# Antibody edits against a bacterial ABM domain protein

A glutamate stood out from a helix rich in small side chains at the chosen site on the target, a bacterial ABM domain-containing protein. The binder was an antibody Fv. The structures and binding effects described here, however plausible, were computed and never measured.

Target sequence: MISREWKCTLPRRHRDGFMEHLYATGVAETSALPGYRGYQILERELPGDVAEVTLVTYWGSLEDIKAFAGEDIGVAVLYPGDEVYELVPETVVRHYGVVGAAWPTGKE

Starting antibody: VH: EVTLKESGPALVKPTQTLTLTCTFSGFSNPYDVGSSGWIRQPPGKALEWLANIYLSNRKFYNPSLKNRLTISKDTSKNQVVLTMTNMDPVDTATYYCARLANFAFDVWGQGTMVTVSS VL: DIQMTQSPSSLSASVGDRVTITCLASEDVSNSLAWYQQKPGKAPKLLIYAADKLQSGVPSRFSGSGSGTDYTLTISSLQPEDFATYYCQQVDAWPFTFGGGTKVEIK

Computed backbone of the complex, before any changes:
Amino acid sequence: MISREWKCTLPRRHRDGFMEHLYATGVAETSALPGYRGYQILERELPGDVAEVTLVTYWGSLEDIKAFAGEDIGVAVLYPGDEVYELVPETVVRHYGVVGAAWPTGKE
Amino acid sequence: EVTLKESGPALVKPTQTLTLTCTFSGFSNPYDVGSSGWIRQPPGKALEWLANIYLSNRKFYNPSLKNRLTISKDTSKNQVVLTMTNMDPVDTATYYCARLANFAFDVWGQGTMVTVSS
Amino acid sequence: DIQMTQSPSSLSASVGDRVTITCLASEDVSNSLAWYQQKPGKAPKLLIYAADKLQSGVPSRFSGSGSGTDYTLTISSLQPEDFATYYCQQVDAWPFTFGGGTKVEIK
């Protein structure tokens, strides 16, 4: 299983609106593609009232990711309307082999 | 509530090109035109997937249809369009558009019956 | 292409019966499987997504289970409104493929 990690930062005041946007765009589109295995959204606060948001998507293989990201899978997929949130996205994304995972609570 | 409606001709002659339009309405946000696809069902038969178009404008087609299909979208009109060339009587079916989310087609149009005959 | 084989092709059951419908994929589809209900003259309606997740607004008598290649739709207590044809669909690989359908008739 492969993870694809995309990060961005934005002003904290735009966090709630951006989260809705992210669910409607990156989360919704990836969940509709073959080989998709799930997602996580990770968030932390940074100095200066900045939120950092990471979307991690999970895939059966690197080849499966091409349906979402094209042949150059290291390039981020960006959506129209990001500018409303003053989003600073990473344009290059990282991929990792998932070598272990467990969820000790939540039963998911 | 997001709703989808198919429109197009009910009757097409063999060899003609079919053009079907799916119109989205009832949005809560501009991205509800998102990712979608087309599925058909011949009378009394199983469902067959035809094509998908994704929010990012990536397009995928059922290879069994030998490049007869073209899918496109016009977000300014909230529409997705399917074009199918060289229609044959075996293509007689109800054609559905559907929204694609969460590993499934979660909202379907009512369908439009297309008959291919002389 | 991933072949989806549904069984049975049809069944008759009484109101209150527990009904199971199976879907066998020719390859592992990794829970990327949906179940749809279709009543005569109507569009399909999504019941179950991701093998075991109940779609919003679907009665809890419907459930999905399985993994790998073997998947099951269960109706715990059949109701008169449940007569329909049921389809599975895999969305793990291109092309997306449907099962042949299972027609459920109420006695």

Numbering is sequential along each chain. Antibody residues are labelled heavy or light, and all others belong to the target. Each mutant was compared with the parent sequence, meaning the best design up to that point.

1. Heavy L100Y put a phenol ring in place of a CDR-H3 leucine that rested against the target's Ala32. The mutant ranked far worse and was dropped. No reliable pose emerged, but a leucine lying against so small a residue may have had little room to grow.

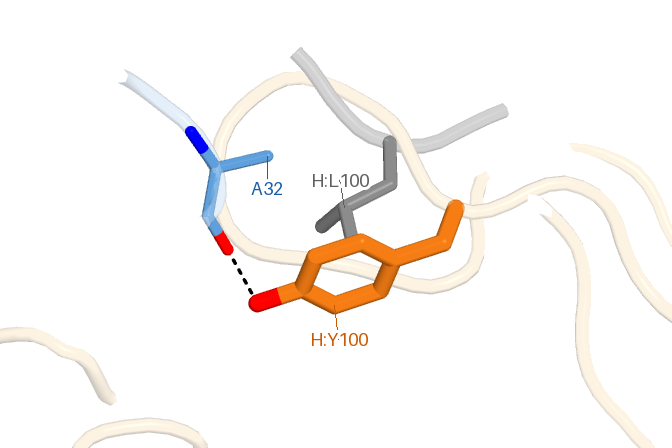
Heavy L100Y beside target Ala32, with the old side chain gray, the new one orange and the target blue. Throughout, dashed lines are the polar contacts of just the one model drawn; the discussion ignores those that don't recur across predictions.

2. Heavy Y54R, S56N and A101Q came together. In CDR-H2, heavy Tyr54 had covered Glu29, Ala32 and Leu33 and hydrogen-bonded to the Ala32 backbone, while heavy Ser56 bonded to Glu29 through both backbone and side chain. Heavy Ala101, in CDR-H3, had only grazed Ser31 and Ala32. The combination ranked far below the parent sequence. It could not be placed with confidence, so loss of the aromatic cover was only one possible cause.

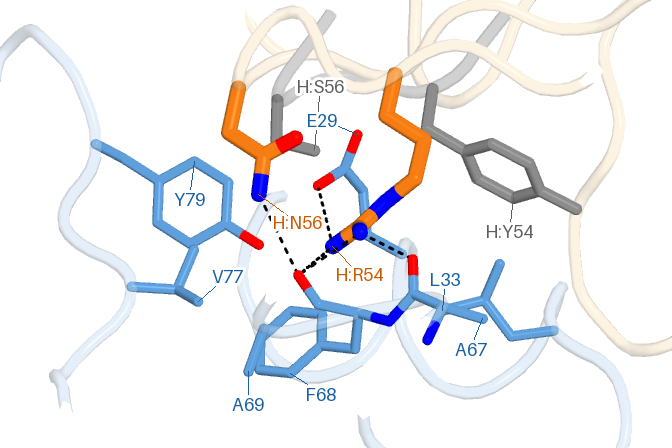
Heavy Y54R and S56N, with target residues including Glu29, Leu33 and Tyr79.

3. Heavy Y54H and S56K changed the same two neighbors of Glu29, while light S30E replaced a CDR-L1 serine that touched and hydrogen-bonded to Arg37. This mutant also ranked far worse. Its pose was uncertain. Lysine near a glutamate and glutamate near an arginine looked complementary, but any attraction apparently failed to make up for what was removed.

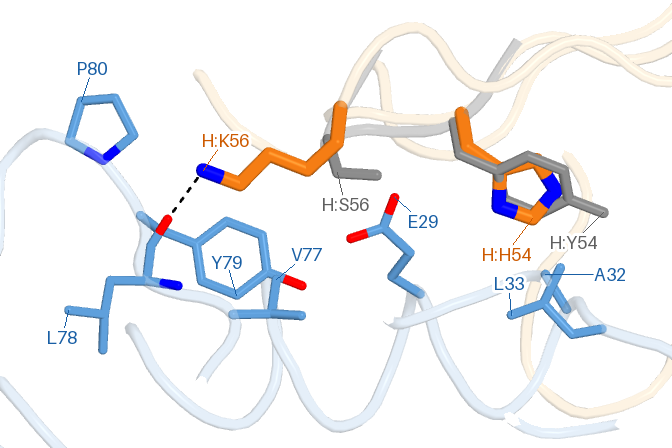
Heavy Y54H and S56K, with target residues including Glu29, Ala32, Leu33 and Tyr79.

4. Heavy R58W exchanged a CDR-H2 arginine that donated a hydrogen bond to the backbone of Phe68. The result was a far worse ranking. There was no dependable structure to inspect, though a rigid indole probably could not reach that backbone as the long, flexible arginine had.

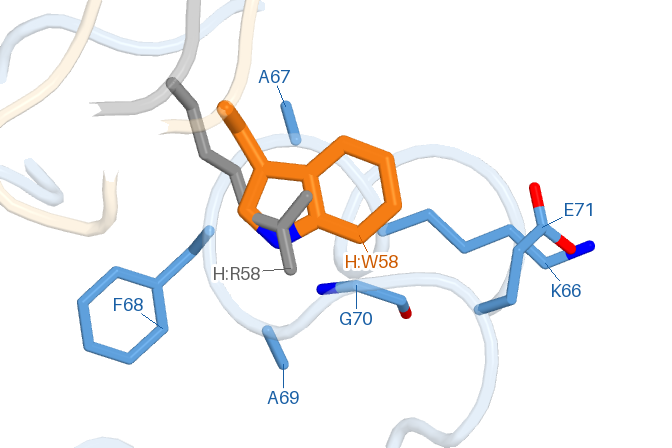
Heavy R58W beside the target stretch from Lys66 to Glu71.

5. Heavy Y54I, L55T and N102T introduced three beta-branched side chains. Heavy Tyr54 had lain over Glu29, Ala32 and Leu33, heavy Leu55 had met Thr25 and Tyr79, and the backbone of heavy Asn102 had bonded to Ser31. The mutant ranked far worse, leaving the starting design as the parent sequence. Its contacts could not be assigned. Every mutant lacking heavy Tyr54 had fared badly, which suggested that the ring mattered, although it was never changed alone.

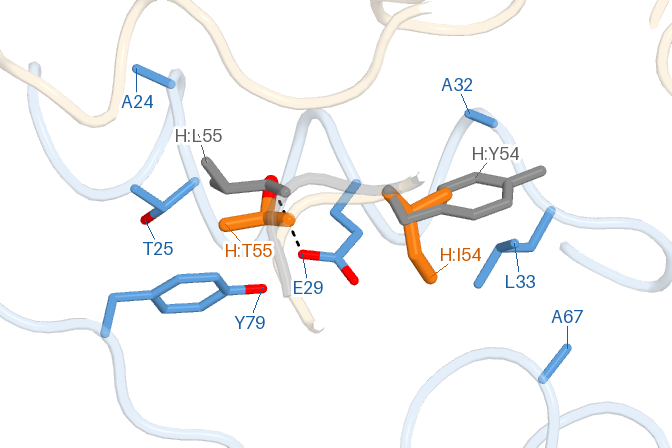
Heavy L55T and Y54I, with target residues including Thr25, Glu29, Ala32 and Tyr79.

6. Heavy L55I moved the branch point of the CDR-H2 side chain that leaned on Thr25 and Tyr79. It ranked better and entered the parent sequence. Isoleucine kept both contacts and also packed against Glu29, so its shape seemed to suit the helix better at no cost in size or hydrophobicity.

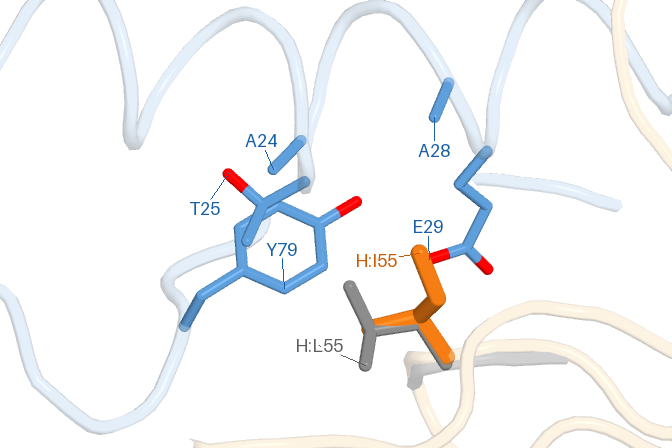
Heavy L55I among target Ala24, Thr25, Ala28, Glu29 and Tyr79.

7. Light S30Y placed an aromatic ring where serine had touched and hydrogen-bonded to Arg37. The ranking improved, and the edit was kept. Tyrosine lay against Arg37 without that bond, and light Asp92 gained a hydrogen bond to the Gly35 backbone. A broad ring against the arginine was probably worth more than a small polar contact for which water could compete.

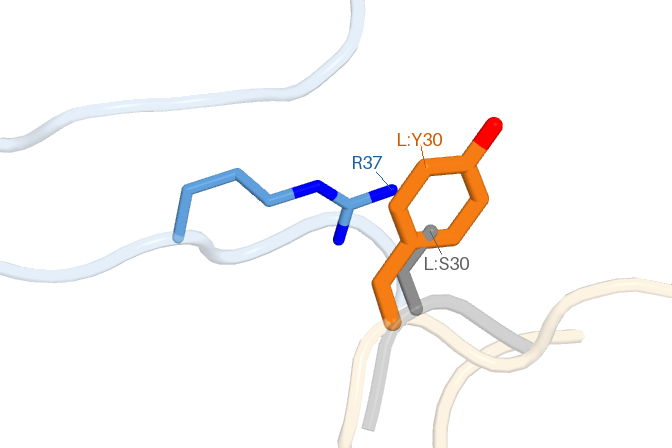
Light S30Y beside target Arg37.

8. Heavy F103G removed a CDR-H3 ring that touched Tyr36, at a position whose backbone bonded to that of Ser31. The mutant ranked about the same and was not adopted. Glycine preserved the backbone bond, which needs no side chain, and the lost ring contact appeared to be worth little.

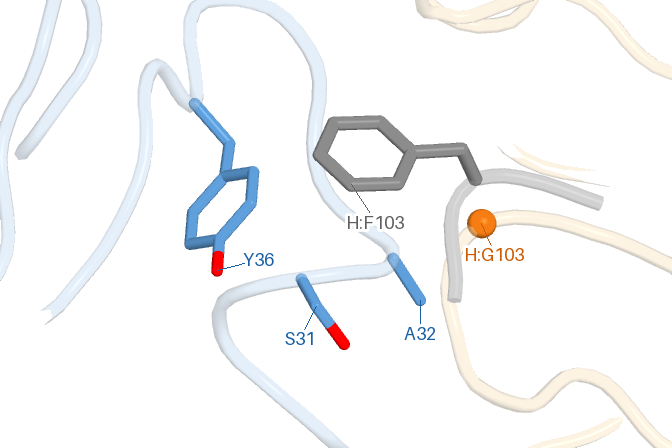
Heavy F103G with target Ser31, Ala32 and Tyr36.

9. Heavy S35L, in CDR-H1, and heavy A101M enlarged two residues that scarcely reached the target, the serine near Glu29 and the alanine near Ser31 and Ala32. Together they ranked better, and both were carried forward. Each new side chain met Ala28, and the leucine also touched Glu29. Nearby, the heavy Ile55 backbone bonded to Glu29, heavy Asn102 took over the Ser31 backbone bond from heavy Phe103, and light Trp94 reached Leu33. Heavy Arg58 lost packing against Phe68, and light Asp92 lost a bond to Gly35. Burial of Ala28 plausibly explained the gain, but neither edit could be credited alone.

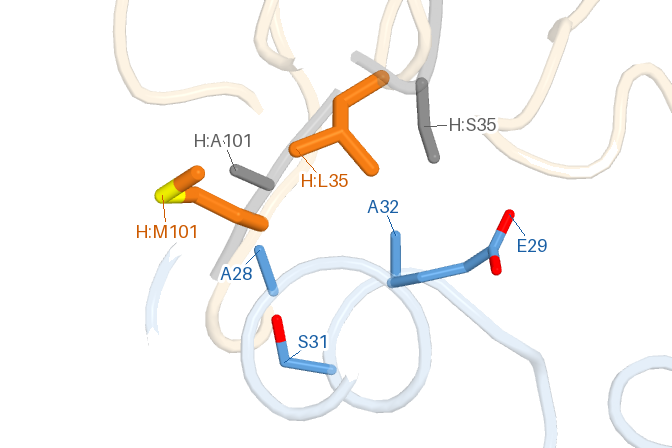
Heavy S35L and A101M with target Ala28, Glu29, Ser31 and Ala32.

10. Heavy F103G was tried in the updated parent sequence, where the ring lay against Tyr36 and Arg37. Again the ranking hardly moved, and phenylalanine stayed. Glycine reclaimed the Ser31 backbone bond from heavy Asn102, and light Asp92 recovered its bond to Gly35, perhaps offsetting the lost packing.

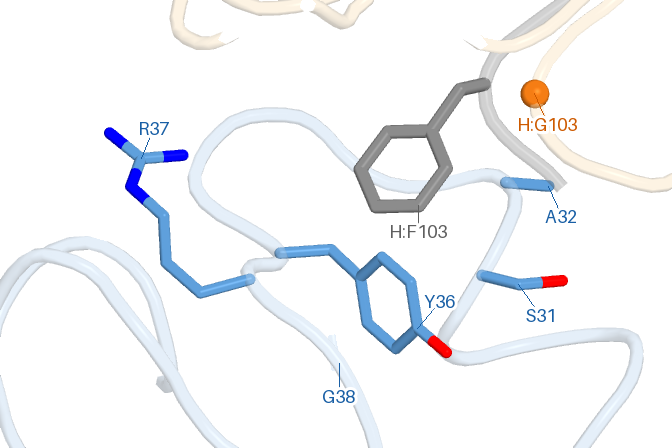
Heavy F103G with target Ser31, Ala32, Tyr36, Arg37 and Gly38.

11. Heavy I55H and F103V were combined with light Y30D. The isoleucine had contacted Thr25, Glu29 and Tyr79, the phenylalanine Tyr36 and Arg37, and the tyrosine Arg37. This mutant ranked far worse and was set aside. Histidine bonded to the Ala24 backbone but left Thr25 and Tyr79, valine shifted onto Ala32 and Leu33, and aspartate formed a salt bridge with Arg37. The valine backbone bonded to Ser31, while heavy Asn102 and light Asp92 lost backbone bonds to Ser31 and Gly35, respectively. The new polar contacts probably did not repay the nonpolar packing given up.

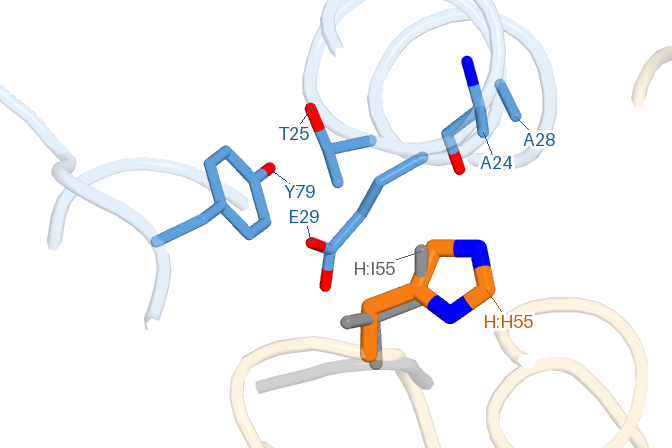
Heavy I55H among target Ala24, Thr25, Ala28, Glu29 and Tyr79.

12. Heavy Y31F and F103G were joined by light V91G. In CDR-H1, heavy Tyr31 had rested on His21 and Thr25 and bonded to the Pro80 backbone. Heavy Phe103 had touched Tyr36 and Arg37, while light Val91, in CDR-L3, only brushed Leu33 and Pro34. The mutant ranked better and became the parent sequence. Heavy Phe31 kept the ring contacts without the hydrogen bond, and light Gly91 stayed marginal. Heavy Gly103 bonded to the Ser31 backbone and light Asp92 to that of Gly35, while heavy Asn102 lost its Ser31 bonds and light Trp94 left Leu33. These contacts did not readily explain the gain. Heavy F103G had been neutral alone, which pointed to the other edits or to the combination.

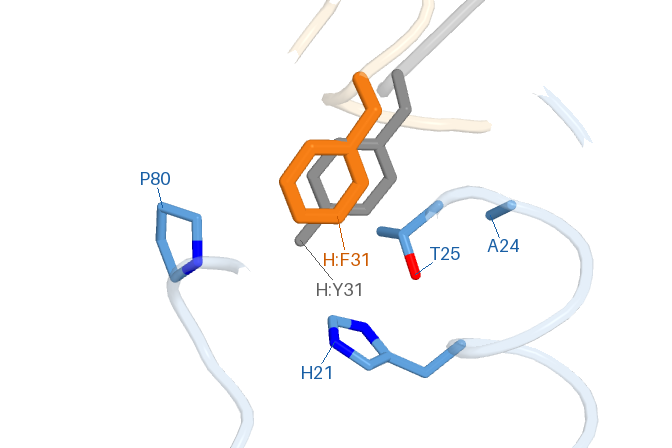
Heavy Y31F with target His21, Ala24, Thr25 and Pro80.

13. Light Y30W enlarged the ring lying against Arg37. It ranked roughly level with the parent sequence, so tyrosine remained. Tryptophan also covered Arg37, while heavy Gly103 lost its Ser31 bond. Either ring seemed to offer the arginine enough surface.

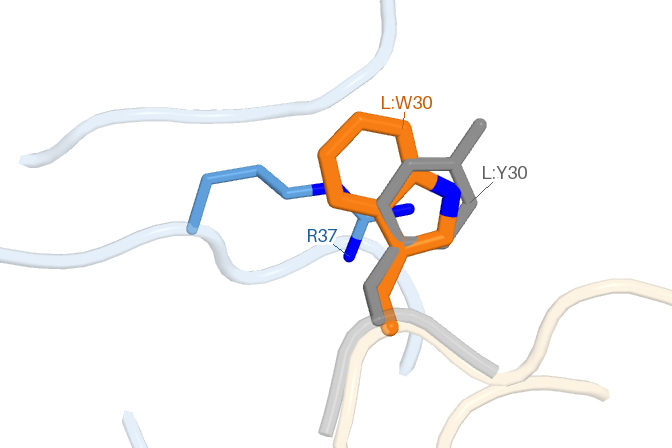
Light Y30W beside target Arg37.

14. Heavy I55Y, R58L and L100F changed the isoleucine against Thr25, Glu29 and Tyr79, the arginine now bonded to the backbones of Phe68 and Ala69, and the leucine on Ala32. A far worse ranking ruled the set out. Both new rings kept their predecessors' contacts, but heavy Leu58 could only pack against Phe68. Heavy Phe60 reached Leu33, and heavy Gly103 lost its Ser31 bond. Missing arginine bonds and crowding at Ala32 were both plausible causes, consistent with the single edits heavy R58W and L100Y.

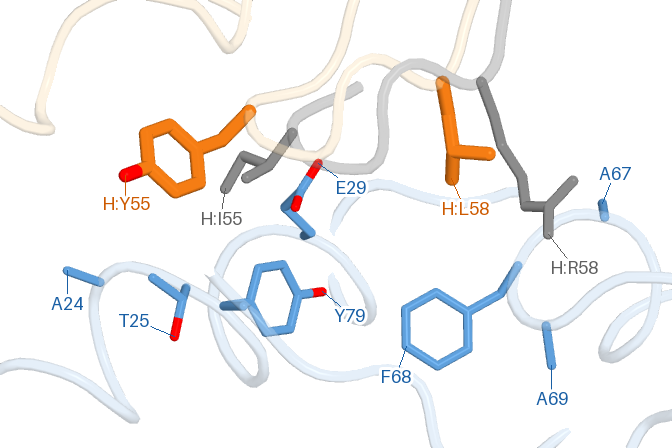
Heavy I55Y and R58L, with target residues including Thr25, Glu29, Phe68, Ala69 and Tyr79.

15. Heavy I55Q and S56E came with light G91E. The isoleucine had packed against Thr25, Glu29 and Tyr79, the serine had bonded to Glu29, and the glycine had hardly met Leu33 and Pro34. The mutant ranked far worse and was discarded. Glutamine kept the old contacts and added a bond to the Ala24 backbone, while light Glu91 made only glancing contact. Heavy Glu56 touched Tyr79 and retained its backbone bond to Glu29 but lost the side-chain one. Putting a negative charge where a hydroxyl had served Glu29 was a likely cost, though it was not tested alone.

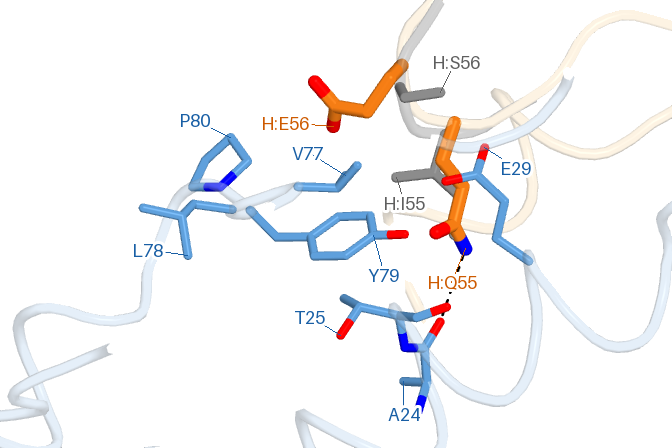
Heavy I55Q and S56E, with target residues including Ala24, Thr25, Glu29 and Tyr79.

The best design was mutant 12, which ranked far better than the start and had a confidently predicted interface. It carried heavy Y31F, S35L, L55I, A101M and F103G, with light S30Y and V91G.

Final antibody: VH: EVTLKESGPALVKPTQTLTLTCTFSGFSNPFDVGLSGWIRQPPGKALEWLANIYISNRKFYNPSLKNRLTISKDTSKNQVVLTMTNMDPVDTATYYCARLMNGAFDVWGQGTMVTVSS VL: DIQMTQSPSSLSASVGDRVTITCLASEDVYNSLAWYQQKPGKAPKLLIYAADKLQSGVPSRFSGSGSGTDYTLTISSLQPEDFATYYCQQGDAWPFTFGGGTKVEIK

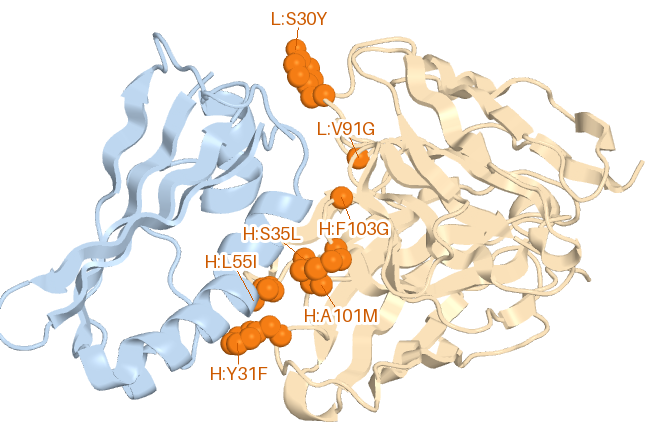
The whole final complex, with the target pale blue, the antibody pale orange and the side chains that differ from the start as orange spheres.

Overall, the predictions favored nonpolar cover along the target's helix: phenylalanine at heavy 31 against His21 and Thr25, leucine at heavy 35 against Ala28 (introduced with methionine at heavy 101), isoleucine at heavy 55 among Thr25, Glu29 and Tyr79, and heavy Tyr54 and Leu100 over Ala32. The favored polar partners were heavy Ser56 for Glu29, heavy Arg58 for the backbones of Phe68 and Ala69, and light Asp92 for Gly35 and Arg37. Light 30 did best with an aromatic ring against Arg37, whereas heavy 103 needed no side chain. Heavy Phe60 on Ala67 and light Trp94 and Phe96 on Pro34 completed the modelled interface, although they, like light Asp92, were never varied.

Predicted binding suffered with an aromatic ring at heavy 100 or without arginine at heavy 58. On the weaker evidence of combined edits, the predictions also argued against replacing heavy Tyr54 or Ser56, and against polar side chains at heavy 55, even those that added a hydrogen bond.